# Fitting a nanobody to the loops of a bacterial ATPase

Loops rich in proline and glycine pose an awkward chemical problem. They offer few long side chains to grip, so a binder has to work with shallow nonpolar surfaces and exposed backbone. The target here, a bacterial ATPase, presented such loops beside a polar stretch of helix.

Target sequence: MTDTPPIGQRQRRDRLIREHEHDPYKVRSKLPEPSVCPQCGVAYQDGRWQWPGQPPENPHEELCPACRRTNDHYPAGIVRLEGGFLRAHEKEILSLARHEEGLENGEHPLHRIMAVEHEDGALVIKTTDIHLPRRIGEAVDRAYNGTLDFHYEEETYLLRVAWSREA

Starting nanobody: QVQLQESGGGLVQPGGSLRLSCAASGGTISIDAMSWVRQAPGEGREWVSSIGYNGRSIFYADSVKGRFTIARDNVKNTLYLLMDSLKSDDTAVYYCAKGFIFNRVERFDHWGQGTQVTVSS

Modelled complex:
């Protein structure tokens, strides 16, 4: 049924993830083309979601998987950032996360930050996919040298990223 | 629910300019596409412009291309419409709305209260 991957193998876990088999928001049947998400404007064309270059003519309406997750408050990624360094540099760290989202979203329109919250002094960034949270954690750790850890919960299709730095 | 409030309308002469604002409260619009729609007296609603949540897609109705500019400021949670070279045909109540629209104005559920733009000599 579900597997809990070993903690010590975080670098290779995303290569083994069966996104299509466990993602409850994966589109399993062919959508009409063109379809446009009325919430965010992403279009389904050529068998994929993509940002349209011009207005689609007479589109069907279909809420995209990213907006469905957002509306359901059901993230696929949770990045938890904490520690004294985070509290002192939160603005810079959030700005870096948004920059990484911009790069990722250009190639992968459904990979987005869906919420930014505070919990017990930690900054919690929730995402609509499992790839952006890893990208964010790696970018923050590369820039600021803290402690980074990943945990994939296959049963819920959720990647948890934890980063901390006290000083 | 997010609440939308338009402002910046007024009386202006042909050829003039106005800047409309749409302030969002009670929630963020940073994850939504946003649109401007207008309604002239005795007429149906007309789509004006839309902008994607990340600014990658910006579209205008043919009637306003080259004269109007849509913009958003996600930090201020605000949508803008800069209107230049105004014509009497631009007279209408202007509404902002959540969502991405291409001439499907009847599908919008979340509207502001509107701001009146009147272009007359």
């Amino acid at each position: 049924m579900t597997d809990t991957p070993p903690i010590g193998q975080r670098q290779r876990r995303d290569r083994l993830i069966r996104e299509h088999e466990h993602d409850p928001y994966k589109v399993r049947s062919k959508l009409p083309e063109p379809s446009v998400c009325p919430q965010c404007g992403v279009a389904y064309q050529d068998g994929r979601w993509q940002w349209p270059g011009q207005p689609p003519e007479n589109p069907h309406e279909e809420l995209c998987p990213a907006c469905r997750r957002t509306n359901d408050h059901y993230p696929a990624g949770i990045v938890r950032l904490e520690g004294g360094f985070l509290r002192a540099h939160e603005k810079e760290i959030l700005s870096l996360a948004r920059h990484e989202e911009g790069l990722e979203n250009g190639e992968h329109p459904l990979h987005r930050i869906m919420a930014v919250e505070h919990e017990d002094g930690a900054l919690v960034i929730k995402t609509t996919d499992i790839h952006l949270p890893r990208r964010i954690g790696e970018a923050v750790d590369r820039a600021y040298n803290g402690t980074l850890d990943f945990h994939y919960e296959e049963e819920t299709y959720l990647l948890r990223v934890a980063w901390s730095r006290e000083a | 629910q997010v609440q939308l409030q338009e402002s910046g309308g007024g009386l202006v002469q042909p050829g003039g300019s106005l800047r409309l604002s749409c302030a969002a409260s009670g929630g963020t619009i940073s994850i939504d596409a946003m649109s401007w729609v207008r309604q002239a007296p005795g007429e149906g609603r007309e789509w004006v412009s839309s902008i994607g949540y990340n600014g990658r897609s910006i579209f205008y109705a043919d009637s306003v291309k080259g004269r109007f500019t849509i913009a958003r400021d996600n930090v201020k949670n605000t949508l803008y419409l800069l209107m230049d070279s105004l014509k009497s045909d631009d007279t209408a109540v202007y509404y902002c709305a959540k969502g991405f629209i291409f001439n499907r104005v009847e599908r919008f559920d979340h509207w502001g209260q509107g701001t009146q733009v009147t272009v007359s000599s």

All structures and binding effects described here were computed, and none was measured. Each mutant was compared with the baseline, the best design up to that point. Residues are numbered sequentially along each chain, without an antibody numbering scheme.

## The nanobody's loops against the target's loops

The first mutant combined F59Y and F100P. In the nanobody's CDR2, F59 lay along target residues P52 to P55, while F100 in CDR3 touched target V36 and G41 and shared a backbone hydrogen bond with P38. Predicted binding hardly changed. Y59 met target P55 and P56, and P100 rested on P38. Proline cannot donate a backbone hydrogen bond, but the neighboring I101 now bonded to target P38, which may have compensated.

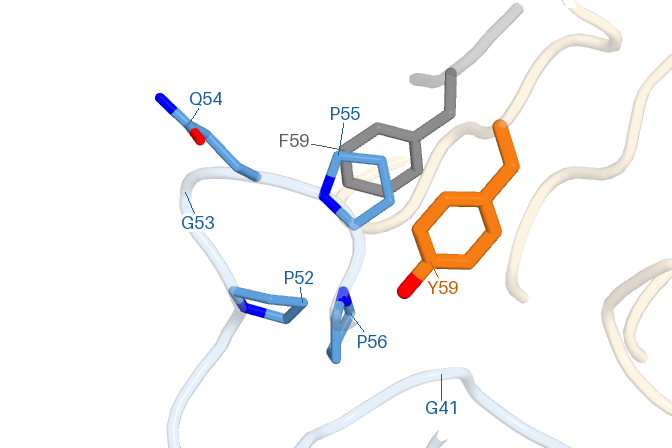
F59Y beside target P52 to P56, with the old side chain in gray, the new one in orange and the target in blue. Here and below, any dashes link polar atoms that lie close in one sampled model; a bond that most other predictions lack is treated as absent in the text.

A33Y enlarged a CDR1 alanine that touched target C40 and paired its backbone with that of Q39. The calculation had no real preference. Tyrosine kept both contacts and reached target G41, suggesting that there was room for a ring but little to gain from it.

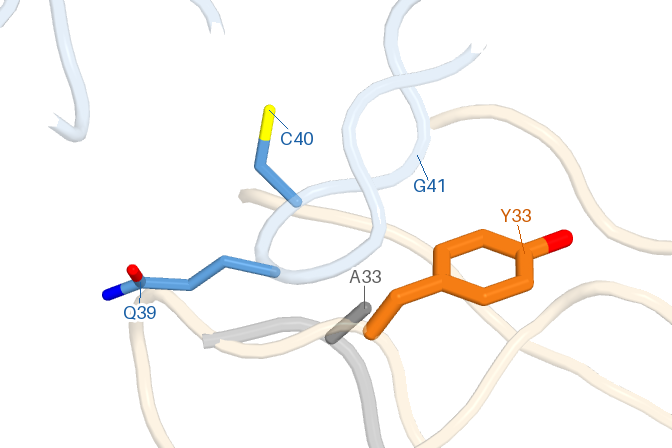
A33Y with target Q39, C40 and G41.

G52Y and G99S replaced two nanobody glycines that only grazed target C40 and P38, respectively. The pair underperformed badly in silico, and the complex could not be modelled reliably. Either position may need glycine's small size or flexibility, but the mutations were not tested separately.

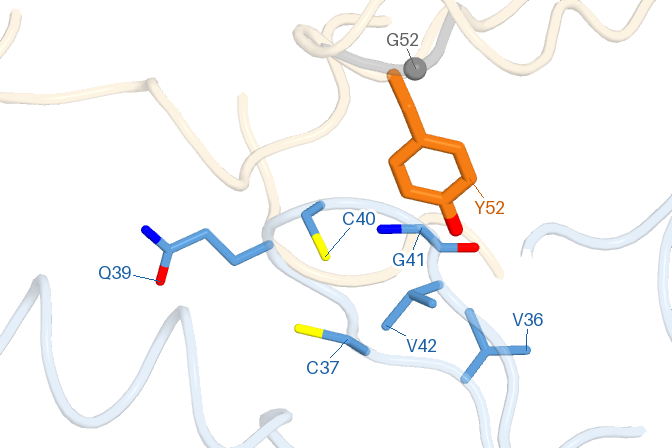
G52Y laid onto the baseline's pose, near target Q39, C40 and G41.

A33F returned to the alanine beside target Q39 and C40. The modelled interaction stayed about as strong. Like tyrosine, phenylalanine preserved the backbone bond and added contact with target G41, so the hydroxyl seemed to matter little.

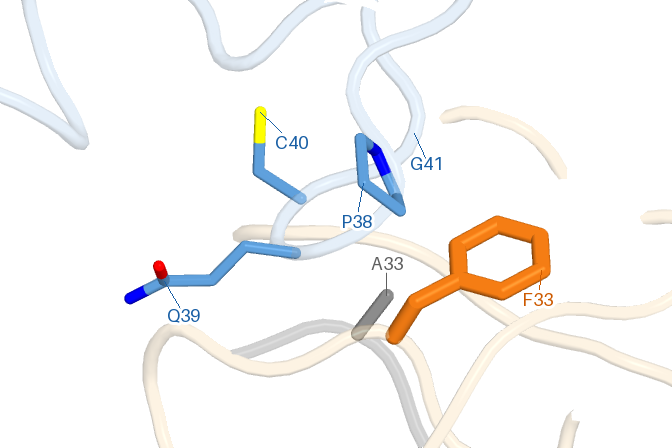
A33F with target P38 to G41.

F59N put a small amide in place of the ring lying along target P52 to P55. This mutant ranked level with the baseline. Of that stretch, asparagine reached only P55, which suggested that broad coverage was dispensable.

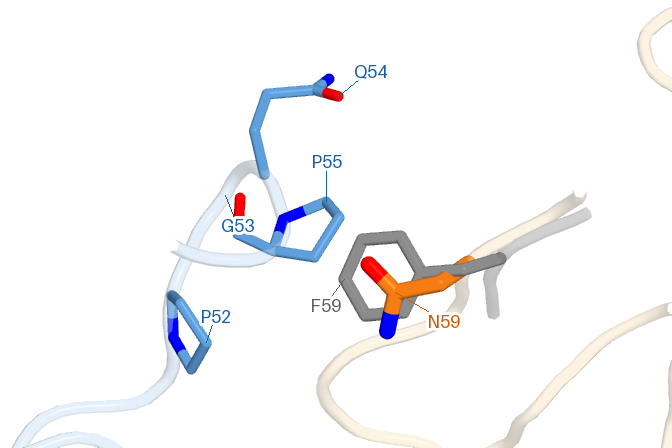
F59N with target P52 to P55.

A33T and F59E changed both the alanine beside target C40 and the ring on the proline-rich stretch. Together they were predicted to diminish binding sharply, and no trustworthy pose emerged. A carboxylate against prolines could be costly, as could a branched side chain beside the backbone bond to target Q39, but neither explanation was isolated.

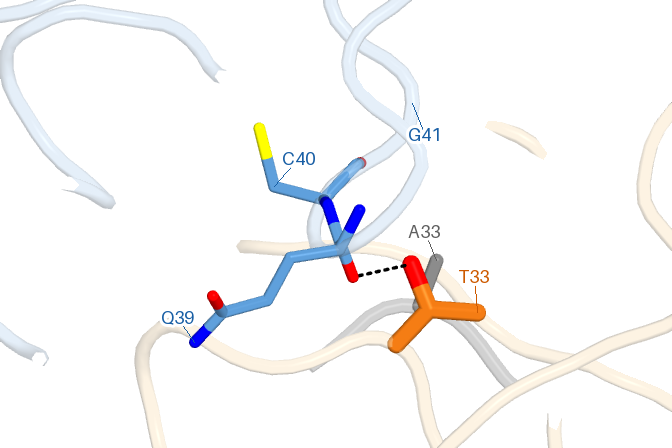
A33T with target Q39, C40 and G41.

F100V shortened the CDR3 residue whose ring touched target V36 and G41. The modelled interaction became much stronger, and this mutant became the baseline. Valine kept the backbone bond to target P38 while giving up the ring's packing. The contacts alone did not explain the gain, though the ring may have been too bulky for the loops to settle together.

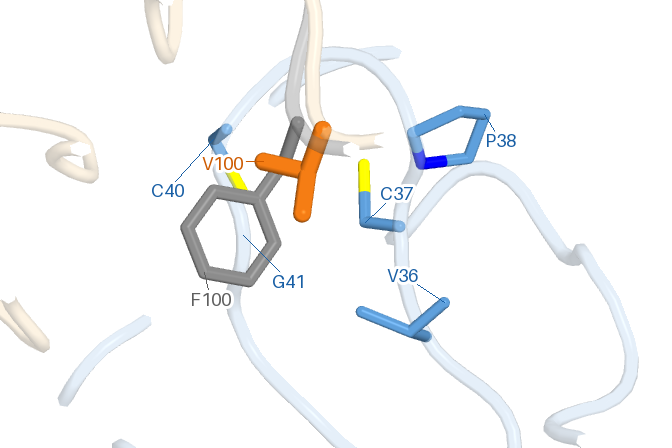
F100V with target V36, P38 and G41.

## CDR2 between the helix and the prolines

R56K altered a nanobody arginine that leaned on target W51 and hydrogen-bonded to the backbone of G102 in the helix. It made little difference in silico. Lysine retained the tryptophan contact without the hydrogen bond, and nanobody R104 gained a salt bridge to target E61. The lost bond was perhaps minor, or offset by that gain.

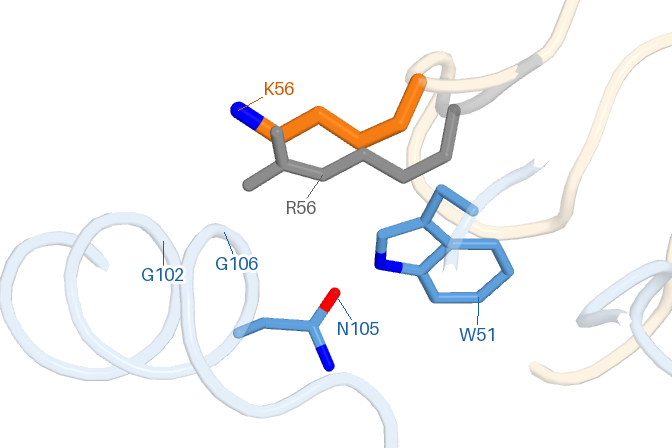
R56K with target W51, G102 and N105.

Y53K was paired with F59I. Nanobody Y53 had nestled among target C40, W51, N105 and R112, with hydrogen bonds to E101 and the C40 backbone, while F59 covered the proline-rich stretch. The calculation strongly disfavored the pair and gave no dependable pose. A positive charge near target R112 was one possible cause, although the isoleucine could also have contributed.

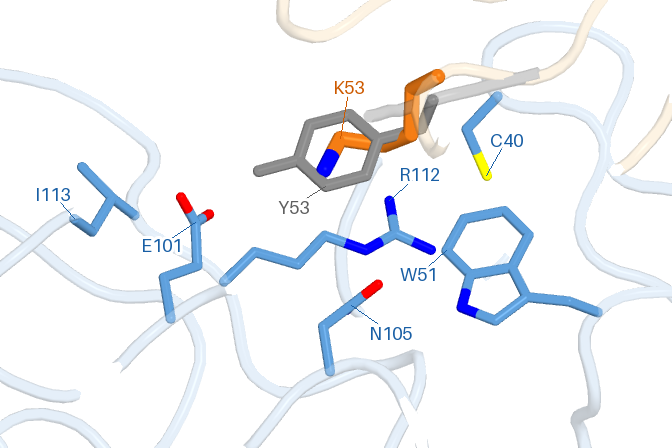
Y53K with target C40, W51, E101 and R112.

Y53R and F59Y replaced the same two rings, one facing the helix and the other the prolines. The modelled interaction weakened. R53 formed a salt bridge with target E101, but sat close to the positive R112 and lost the backbone bond to C40. Y59 kept most of the old packing, so position 53 was the likelier, though unproven, source of the penalty.

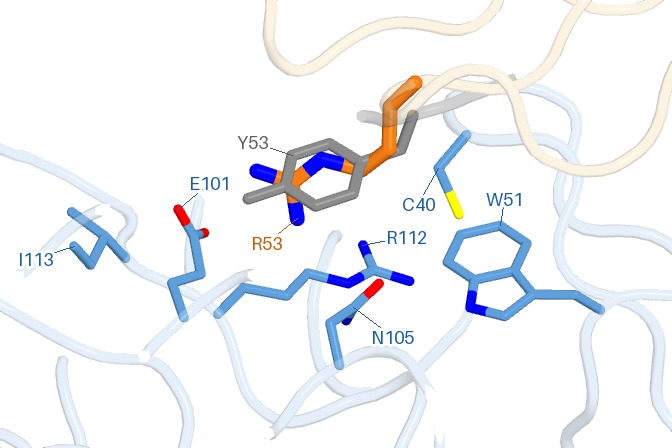
Y53R with target W51, E101 and R112.

Y53W, on its own, put a larger ring where tyrosine had bonded to target C40 and E101. It probably underperformed the baseline. Tryptophan touched the same neighbors but made neither hydrogen bond, and extra surface may have been a poor substitute.

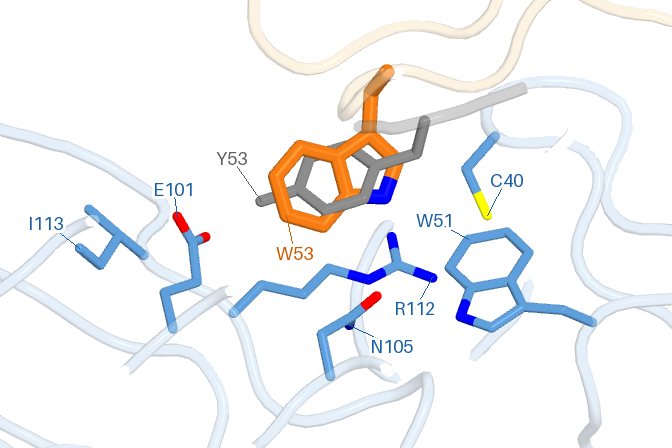
Y53W with target C40, W51, E101 and N105.

D32L changed a CDR1 aspartate that just brushed target Q39, and the accompanying F59M replaced the ring along target P52 to P55. Predicted binding held steady. Leucine settled against target Q39 and methionine covered P52, Q54 and P55, so a flexible nonpolar chain seemed an adequate stand-in for the ring.

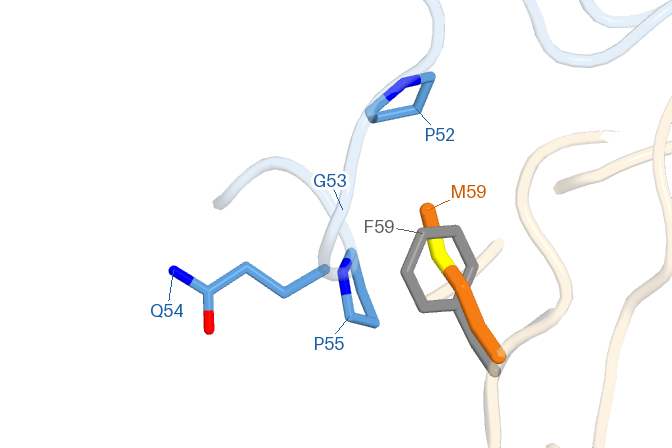
F59M with target P52 to P55.

## Around the target's cysteine-bearing loop

V100W replaced the nanobody valine whose backbone bonded to target P38. It was predicted to diminish binding greatly. Yet tryptophan kept that bond and packed against target V36, P38 and G41, while nanobody F102 lost its contact with V36. As with phenylalanine, a large ring may have made its own contacts at the expense of the surrounding fit.

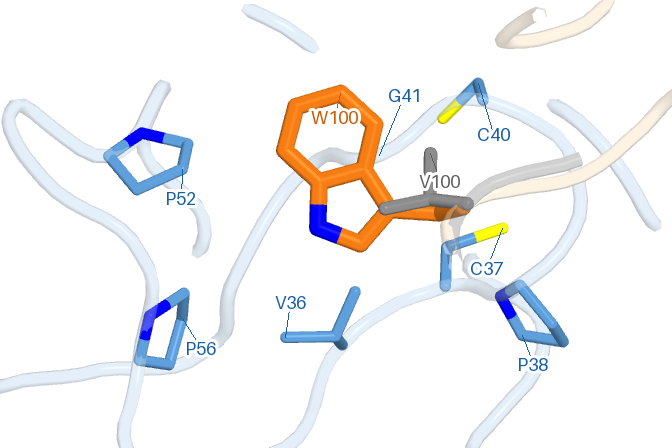
V100W with target V36, P38 and G41.

V100L and R107H changed that same valine beside target P38 and a CDR3 arginine that formed a salt bridge with target E61. This mutant underperformed in silico. Leucine touched target V36, P38 and G41, and nanobody F102 again lost V36. Histidine made no lasting contact, although nanobody R104 picked up a bridge to E61. Losing R107 may have been the cost, but the pair could not establish that.

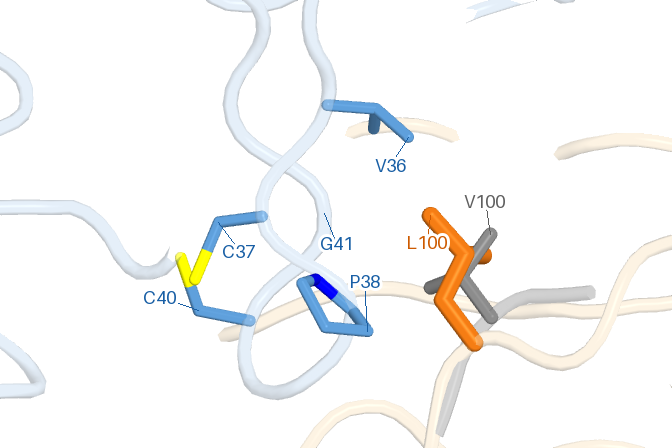
V100L with target V36, P38, C40 and G41.

Y53N and S57A made two CDR2 residues smaller. The tyrosine had spanned target C40, W51 and the helix, while the serine touched target P52 and hydrogen-bonded to its backbone. The calculation favored the pair, and both mutations joined F100V in the baseline.

N53 now lay against target Q39 and C40, with a backbone bond to Q39, and A57 met target G41 and W51. Nanobody R56 gained a hydrogen bond to target N105, while V100 lost its backbone bond to target P38. The smaller residues apparently let the nanobody reseat itself, though neither could be credited alone.

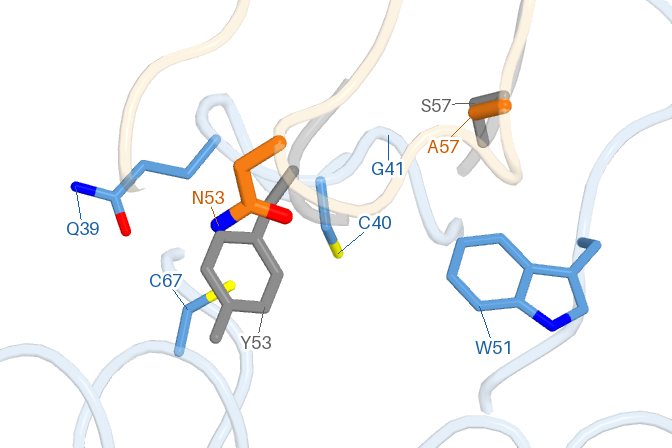
Y53N and S57A near target Q39, C40, G41 and W51, with the earlier binder laid onto the mutant's pose.

V100L was then made alone on this baseline, where valine rested against target P38. It was predicted to boost binding and was kept. Leucine held on to P38 and extended to target V36, plausibly adding nonpolar contact without the bulk of a ring. The contrast with the earlier leucine mutant could reflect the retained R107, the altered CDR2, or both.

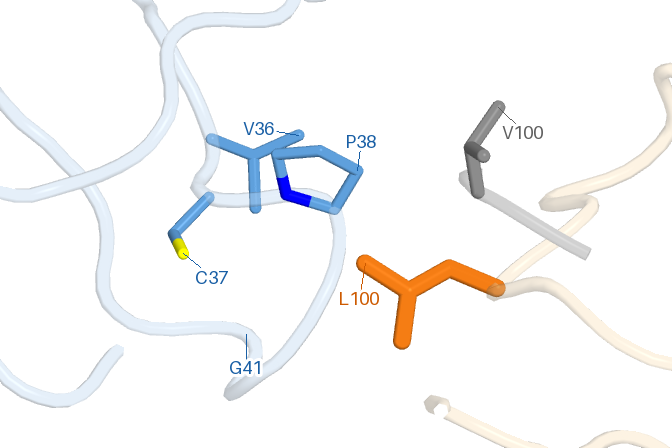
V100L near target V36 and P38, with the earlier binder laid onto the mutant's pose.

## The interface as a whole

The best design of the series differed from the start by Y53N, S57A and F100L. It far outperformed the starting nanobody in silico, and its interface was predicted with confidence.

Final sequence: QVQLQESGGGLVQPGGSLRLSCAASGGTISIDAMSWVRQAPGEGREWVSSIGNNGRAIFYADSVKGRFTIARDNVKNTLYLLMDSLKSDDTAVYYCAKGLIFNRVERFDHWGQGTQVTVSS

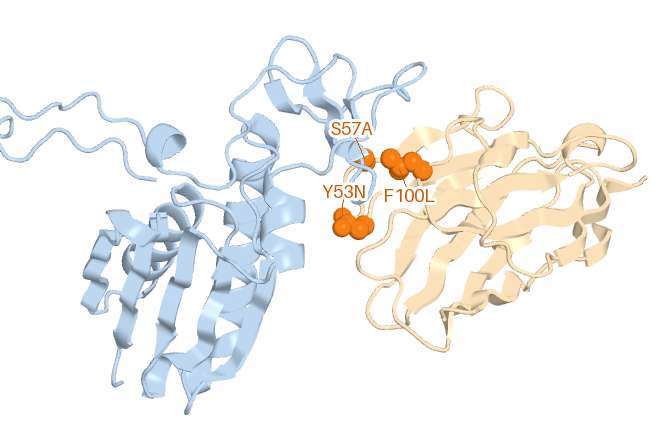
The final complex, with the target in pale blue, the nanobody in pale orange and the side chains of Y53N, S57A and F100L as orange spheres.

The predictions favored a close fit around target V36 to G41. Nanobody A33 and N53 bonded to the backbone of target Q39, and the compact pairing of N53 with A57 suited this loop. Position 100 did best with a medium aliphatic side chain, leucine in the final setting. Around that center, nanobody R56 linked target W51 and N105, nanobody W47, F59 and F102 gathered on target P55, and the arginines at 104 and 107 paired with target E61. In the backgrounds tested, position 33 accepted aromatic rings, 56 accepted lysine, and 59 tolerated several uncharged residues.

The calculations argued against large aromatics at 100 and, less certainly, tryptophan at 53. On the weaker evidence of double mutants, they also disfavored a positive charge at 53, replacing both glycines at 52 and 99, combining T33 with E59, and giving up R107. Side chains sized to the site generally fared better in these models than those that simply touched more of it.